Redesigning a minibinder against a Eubacterium carrier domain-containing protein

The target was a carrier domain-containing protein from Eubacterium.

Target sequence: MNERITQCVLGAHNRILAEKHIEKESSIDMEIRPRNGITSESIVTLLLDIEDELDIDLDEYLPEIRKCRTIGQLIEIVEMACKK

Starting binder sequence: EDLVIEKFLKLIEKMVEEEEEEDEDGDDFMDLIVRVFKVFKKQMKKIVEDVIEEFEDEMSEEEIEKIVKKEFKKIRKKFKKRIAEQVANPEKNQ

Predicted starting complex, target first:
Amino acid sequence: MNERITQCVLGAHNRILAEKHIEKESSIDMEIRPRNGITSESIVTLLLDIEDELDIDLDEYLPEIRKCRTIGQLIEIVEMACKK
Amino acid sequence: EDLVIEKFLKLIEKMVEEEEEEDEDGDDFMDLIVRVFKVFKKQMKKIVEDVIEEFEDEMSEEEIEKIVKKEFKKIRKKFKKRIAEQVANPEKNQ
Repeated sequence: MNERITQCVLGAHNRILAEKHIEKESSIDMEIRPRNGITSESIVTLLLDIEDELDIDLDEYLPEIRKCRTIGQLIEIVEMACKK
Repeated sequence: EDLVIEKFLKLIEKMVEEEEEEDEDGDDFMDLIVRVFKVFKKQMKKIVEDVIEEFEDEMSEEEIEKIVKKEFKKIRKKFKKRIAEQVANPEKNQ
């Protein structure tokens, strides 16, 4: 698992957790939505932040992202997008 | 240009508002995310295409690419700002 990509995704998710006052740090095993208070638009900004920082396009991988439940699964998909 | 961005951001907010009223299940959550993301990216690409058409004879391909990235960043920033305003001042956004 690429450390740069991992830190990008974890960092973006941590900003959302902090914004929603969730006192946990993001981790590979953590669910993308650990609480019902996290909204869909917040997770959309997660994807946008990843695209912006890594300069990639995730449109092709949206079917795979739809199936994700954890941050680790999302990281794997982002890694595939980066190698393209 | 700014008016198009504001209309686009309002459309995204409306889509999210409609889905939140119906969606309590986790399976539908990721589906909503993908749909909103697709609409957002489609509208961003349309805005960028309009900019490119306006300036294609005046600028090099490198200059156009730089402007495109800058416009994407502005749109993302405005979208994130509106989401943050919902948390800080929900009365005004409802």

All structures and binding changes described here were predicted by a computational model, and none was measured.

Trial 1 introduced p.Gly26Gln + p.Ile83Val into the starting binder, a pair predicted to stabilize binding. Gly26, in binder helix 2, had made no lasting contact. Glutamine hydrogen-bonded to the backbone of target Ile32 and Arg69 and lay against Arg33 and Arg69. In binder helix 3, Val83 kept isoleucine's contact with target Glu41 and added Ser42. Binder Phe37 also reached target Leu58, and binder Lys45 formed a salt bridge with target Asp57. The new hydrogen bonds offered a plausible explanation, although neither change was tested alone. Both were carried forward in the incumbent, the best design so far.

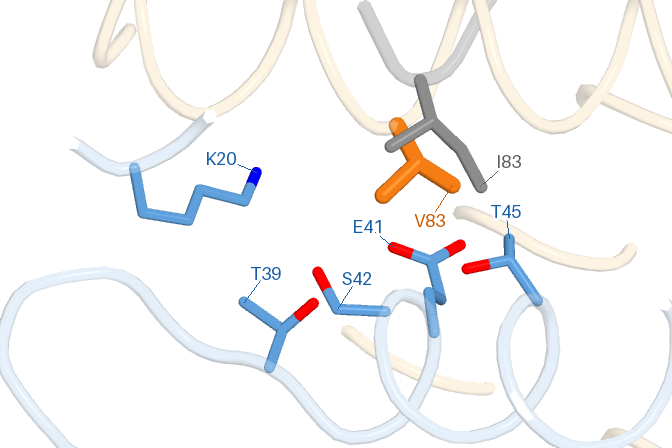
The p.Ile83Val change, with the old side chain in gray, the new one in orange, and target residues including Glu41, Ser42 and Thr45 in blue. The close-ups each come from a single predicted structure, whose polar contacts are dashed; a bond that most other predictions lack is treated as absent in the text.

In trial 2, the p.Gln26Leu variant showed greatly reduced predicted binding to the target. Leucine still rested against target Arg69, but the backbone hydrogen bonds and the contact with Arg33 disappeared, as did the recently gained contacts with target Leu58 and Asp57. Leucine is close to glutamine in size but has no side-chain amide, which suggested that this exposed stretch of target backbone needed a hydrogen-bonding partner. Gln26 was retained.

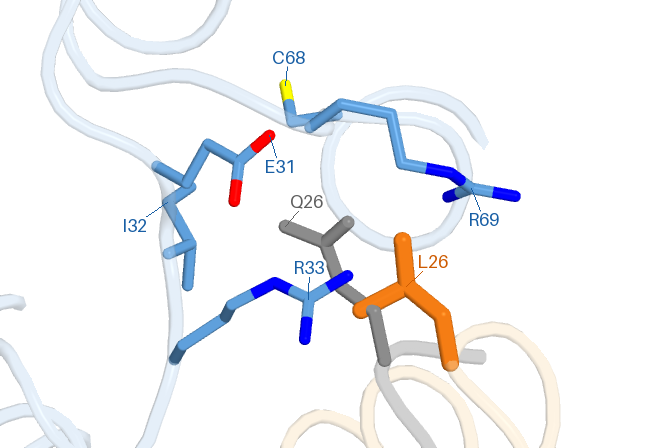
The p.Gln26Leu change beside target Ile32, Arg33 and Arg69.

Versus the incumbent, p.Phe29Gln in trial 3 was predicted to bind far worse. Phe29, in binder helix 2, had nestled among target Ile32, Arg33, Pro34, Thr39, Ser40 and Ile43. With glutamine there, the binder could no longer be placed reliably on the target. A flexible polar side chain was probably a poor substitute for a broad nonpolar ring in so enclosed a site, and the change was discarded.

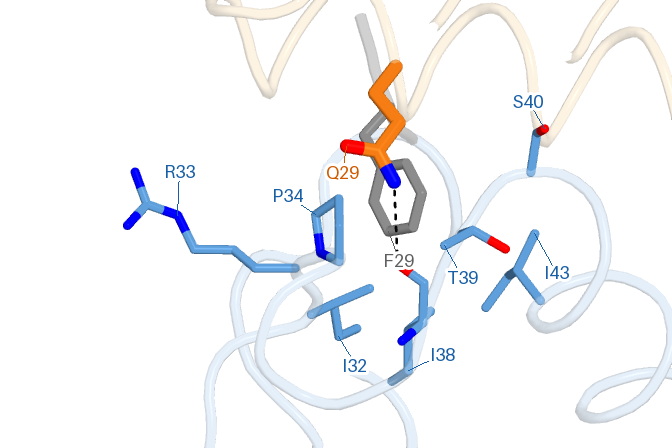
The p.Phe29Gln change among target Ile32, Arg33, Pro34, Ser40 and Ile43.

Trial 4 combined p.Ile33Ala + p.Phe40Arg, and the computed verdict was strongly destabilizing for binding. Both positions lay in binder helix 2, where Ile33 had touched target Ser40 and Ile43, and Phe40 had covered target Leu48. The variant gave no dependable bound structure. Alanine would remove nonpolar bulk, while arginine would bring a charge up to a leucine. Either could have been responsible, and neither was kept.

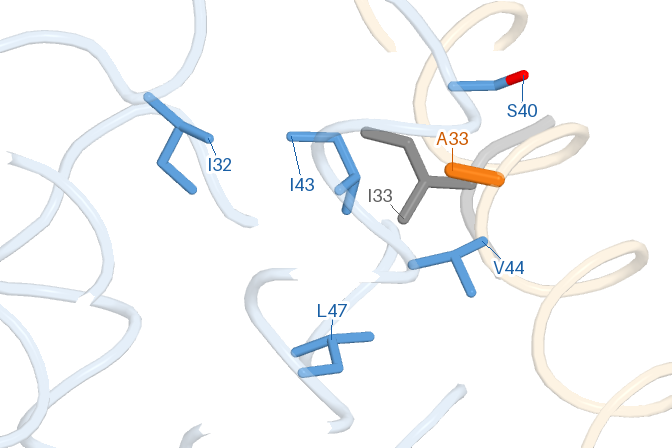
The p.Ile33Ala change with target Ser40, Ile43, Val44 and Leu47.

In trial 5, the p.Arg76Lys variant showed improved predicted binding to the target. Like arginine before it, this lysine in binder helix 3 lay against target Leu48 and Asp52 and formed a salt bridge with Asp52. Both side chains offer a hydrocarbon stem and a positive tip, suited to a leucine beside an acid. Elsewhere, binder Phe37 left target Leu58, binder Lys41 stopped packing against target Glu51, and binder Lys45 lost its bridge to target Asp57. Binder Glu13 also came near the like-charged target Glu41. These contacts did not explain the gain, but Lys76 joined the incumbent.

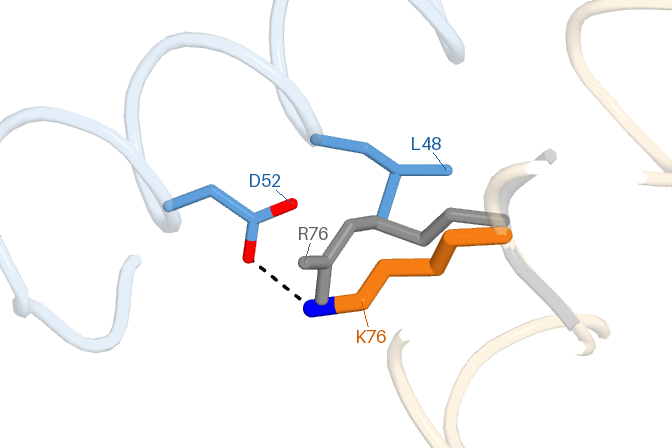
The p.Arg76Lys change next to target Leu48 and Asp52.

Against this incumbent, p.Met30His + p.Lys41Arg in trial 6 was expected to bind much worse. In binder helix 2, Met30 had fitted against target Ile32, Ile65 and Arg66, while Lys41 had formed salt bridges with target Glu51, Asp57 and Asp59. The variant's position on the target was too uncertain to interpret. Histidine is more rigid and polar than methionine, and arginine keeps lysine's charge in a bulkier group, but their effects could not be separated. Both were dropped.

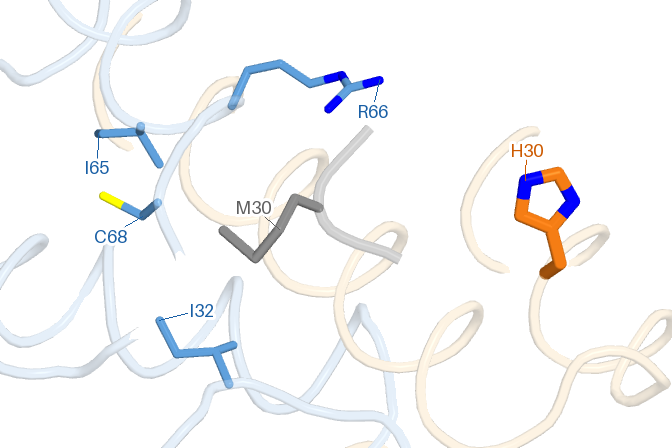
The p.Met30His change laid onto the earlier design's pose, with target Ile32, Ile65, Arg66 and Cys68.

Trial 7 made the changes p.Asp27Gln + p.Lys80Tyr, which were modelled as severely destabilizing for binding. Asp27, in binder helix 2, had made a salt bridge with target Arg69 and a backbone hydrogen bond to Arg66, whereas glutamine only grazed Arg66. Lys80, in binder helix 3, had touched target Thr45 and paired with Asp49, whereas tyrosine lay against Glu41. The binder shifted, and among other rearrangements its Val16 left target Glu41 and its Gln26 lost the hydrogen bond to target Arg69. Each change removed a complementary charge, so both may have contributed. The incumbent stood.

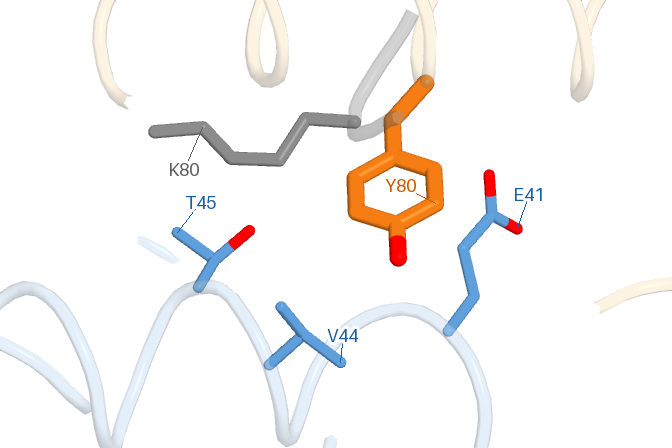
The p.Lys80Tyr change near target Glu41, Val44 and Thr45, with the old binder laid onto the new pose.

In trial 8, the p.Ile33Val variant showed essentially unchanged predicted binding. Valine preserved the contacts with target Ser40 and Ile43, suggesting that a slightly smaller branched, nonpolar side chain sufficed here. Binder Glu24 gained a backbone hydrogen bond to target Arg33, while binder Gln26 lost its hold on target Ile32 and Arg33, and binder Phe29 also left Ile32. With no net advantage to valine, Ile33 remained.

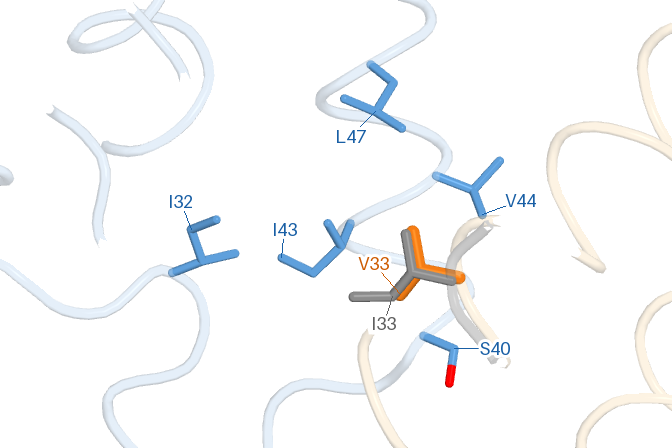
The p.Ile33Val change with target Ile32, Ser40, Ile43 and Val44.

Compared with the incumbent, p.Glu13Tyr + p.Val87Arg in trial 9 was predicted to bind far worse. In binder helix 1, tyrosine removed the negative charge near target Glu41 but found no stable contact of its own. In helix 3, Val87 had leaned on target Lys20, which arginine scarcely reached, perhaps because both were positive. Binder Phe79 also lost target Leu48, although binder Phe37 regained target Leu58. Any benefit from relieving the acidic pairing was apparently outweighed, and the pair was set aside.

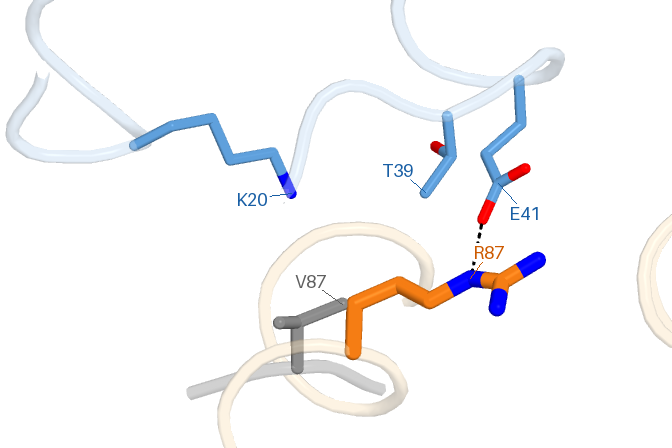
The p.Val87Arg change near target Lys20, Thr39 and Glu41, with the old binder laid onto the new pose.

Trial 10 tested p.Glu24Arg, and the predicted effect on binding was strongly destabilizing. This binder loop residue only brushed target Pro34, both before and after, so the contacts did not account for the result. Reversing the charge might have been unfavorable near target Arg33, but that remained a conjecture. Glu24 was kept.

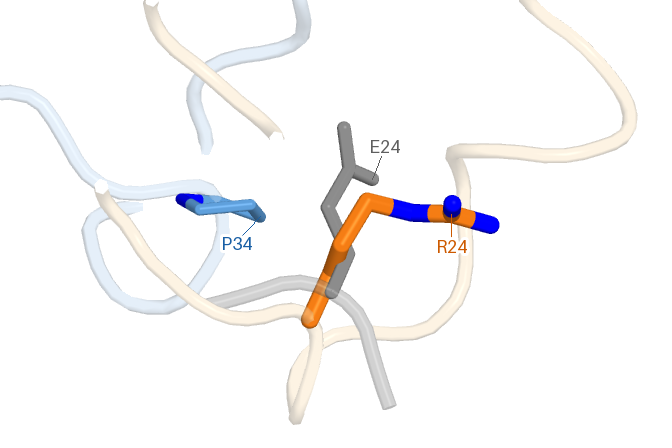
The p.Glu24Arg change beside target Pro34.

In trial 11, the p.Glu24Asp + p.Val34Asn variant showed sharply reduced computed binding, and no trustworthy complex emerged. The loop change shortened a peripheral side chain while preserving its charge. Val34, in binder helix 2, had sat against target Leu62, Ile65 and Arg66, a largely nonpolar patch where burying an amide would probably be costly. Position 24 had already proved sensitive, however, so the loss could not be assigned to asparagine alone. Neither change was adopted.

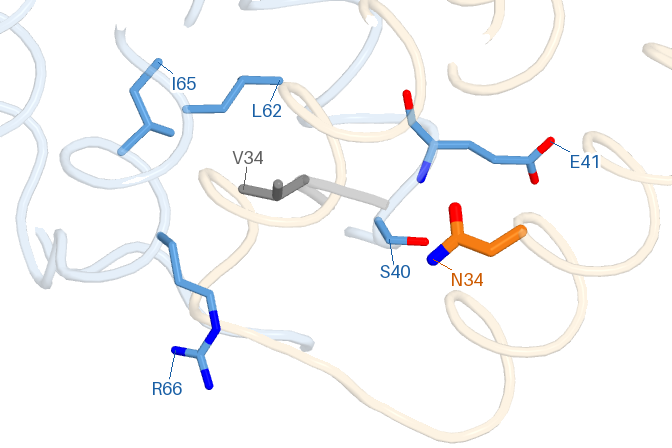
The p.Val34Asn change laid onto the earlier design's pose, with target Leu62, Ile65 and Arg66.

Versus the incumbent, p.Val87Trp in trial 12 was modelled as binding much worse. Tryptophan kept valine's contact with target Lys20 and added Gly37, and binder Glu13 no longer sat close to target Glu41. These seemingly helpful differences left the loss unexplained, though the large ring may have been hard to accommodate. Val87 stayed.

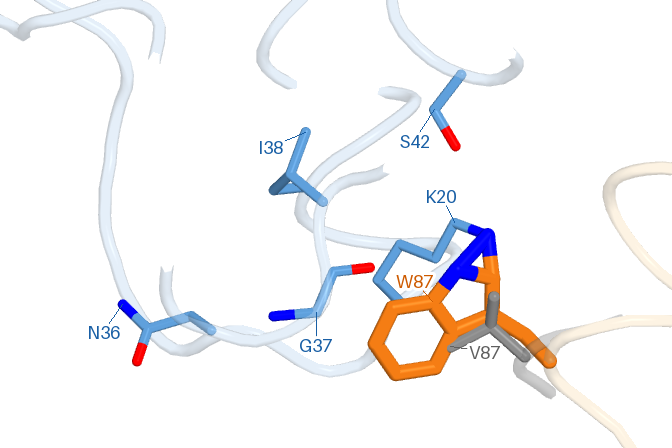
The p.Val87Trp change with target Lys20, Asn36, Gly37 and Ile38.

Trial 13 introduced p.Phe79Ser, which was predicted to destabilize binding greatly. From binder helix 3, Phe79 had spanned target Glu41, Val44, Thr45 and Leu48, and serine held none of them. The binder moved, bringing its Glu19 and Val36 to target Ser40 while drawing its Phe29 away from target Ser40 and Ile43. The ring at position 79 thus appeared to anchor the binder's orientation as well as cover nonpolar surface, and it was retained.

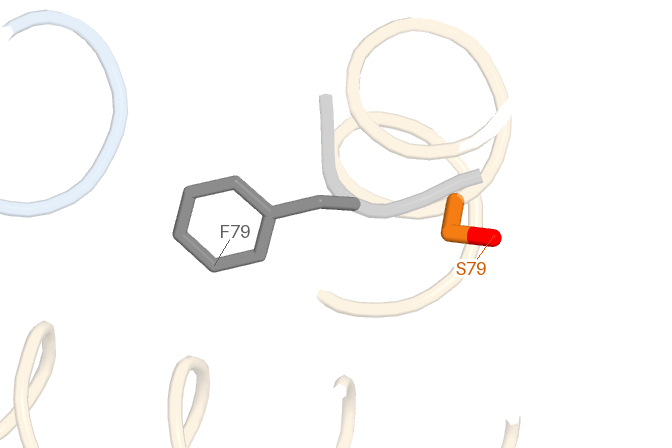
The p.Phe79Ser change, with the old binder laid onto the new pose and no target residue close enough to be drawn.

In trial 14, the p.Glu20Pro variant showed reduced predicted binding to the target. Glu20, in a binder loop, had hydrogen-bonded to target Ser40, whereas proline made no persistent contact. Neighboring binder Glu19 took up hydrogen bonding to Ser40 and touched target Thr39, while binder Lys76 slipped off target Leu48. Proline lacks a polar side chain and restricts the backbone, so it may have reshaped the loop in a way that Glu19 only partly offset. The incumbent was unchanged.

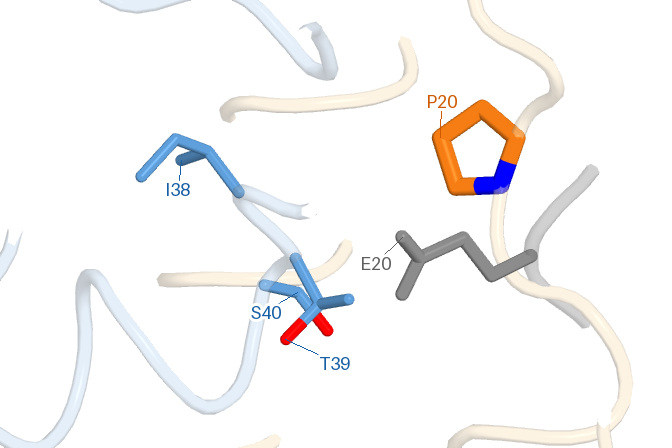
The p.Glu20Pro change near target Ile38, Thr39 and Ser40.

Relative to the incumbent, p.Glu20Asp + p.Phe29Thr in trial 15 was expected to bind far worse, and its bound arrangement could not be resolved with confidence. Aspartate shortened the loop residue that had reached target Ser40, and threonine removed the ring seated between target Ile32, Pro34 and Ile43. The result agreed with the earlier loss of binder Phe29, although the loop change might also have mattered. Both were rejected.

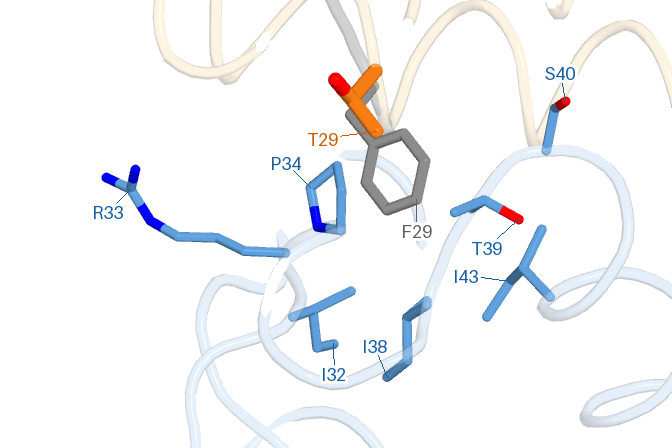
The p.Phe29Thr change among target Ile32, Pro34, Thr39, Ser40 and Ile43.

Trial 16 made the change p.Glu1Ser, and the computed verdict was stabilizing for binding. Neither residue, at the binder's amino terminus, made any sustained contact with the target. The change removed a negative charge, but the interface offered no explanation for the improvement. Ser1 was carried forward.

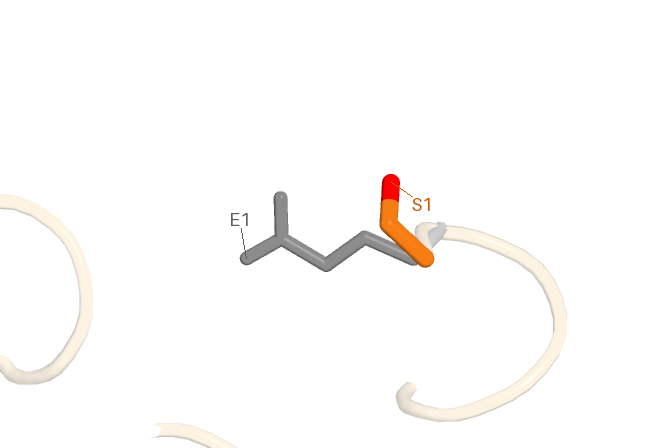
The p.Glu1Ser change, with no target residue near enough to be drawn.

The best design overall therefore carried p.Glu1Ser + p.Gly26Gln + p.Arg76Lys + p.Ile83Val. It was predicted to bind far better than the starting binder, and its interface was modelled with confidence.

Final binder sequence: SDLVIEKFLKLIEKMVEEEEEEDEDQDDFMDLIVRVFKVFKKQMKKIVEDVIEEFEDEMSEEEIEKIVKKEFKKIKKKFKKRVAEQVANPEKNQ

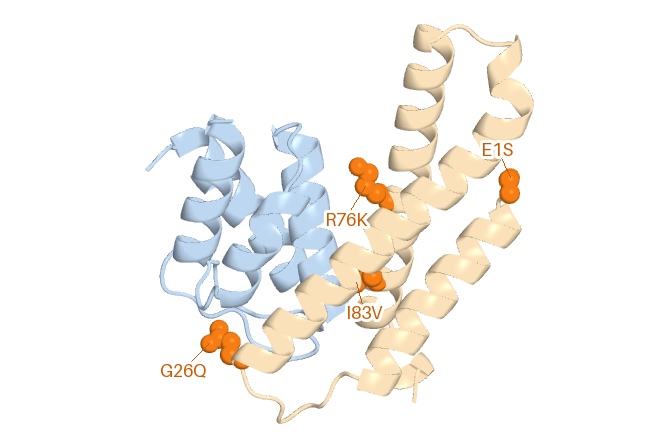
The whole final complex, with the target in pale blue, the binder in pale orange and the side chains that differ from the start as orange spheres.

Taken together, the predictions favored a nonpolar core supplied by binder helices 2 and 3. The clearest evidence was for aromatic rings at binder position 29, against target Ile32, Pro34 and Ile43, and at position 79, against target Val44 and Leu48. Binder Met30, Ile33, Val34 and Phe40 extended this surface, although the losses on replacing them came only from paired changes, and position 33 tolerated valine. Binder Phe37 also lay centrally but was never varied.

Around that core, the predictions favored a hydrogen-bonding amide at binder position 26, facing the target backbone, and complementary charges. Binder Asp27 and Asp31 met target Arg69 and Arg66, while binder lysines 41, 45, 76 and 80 met the target's acids from Asp49 to Asp59, with lysine preferred to arginine at 76. The favored binder also had compact valines at 83 and 87 and serine at its amino terminus. The changes to avoid, as predicted, were polar replacements in the core, leucine at 26, tryptophan at 87, proline at 20, arginine at 24, and the joint removal of the charges at 27 and 80.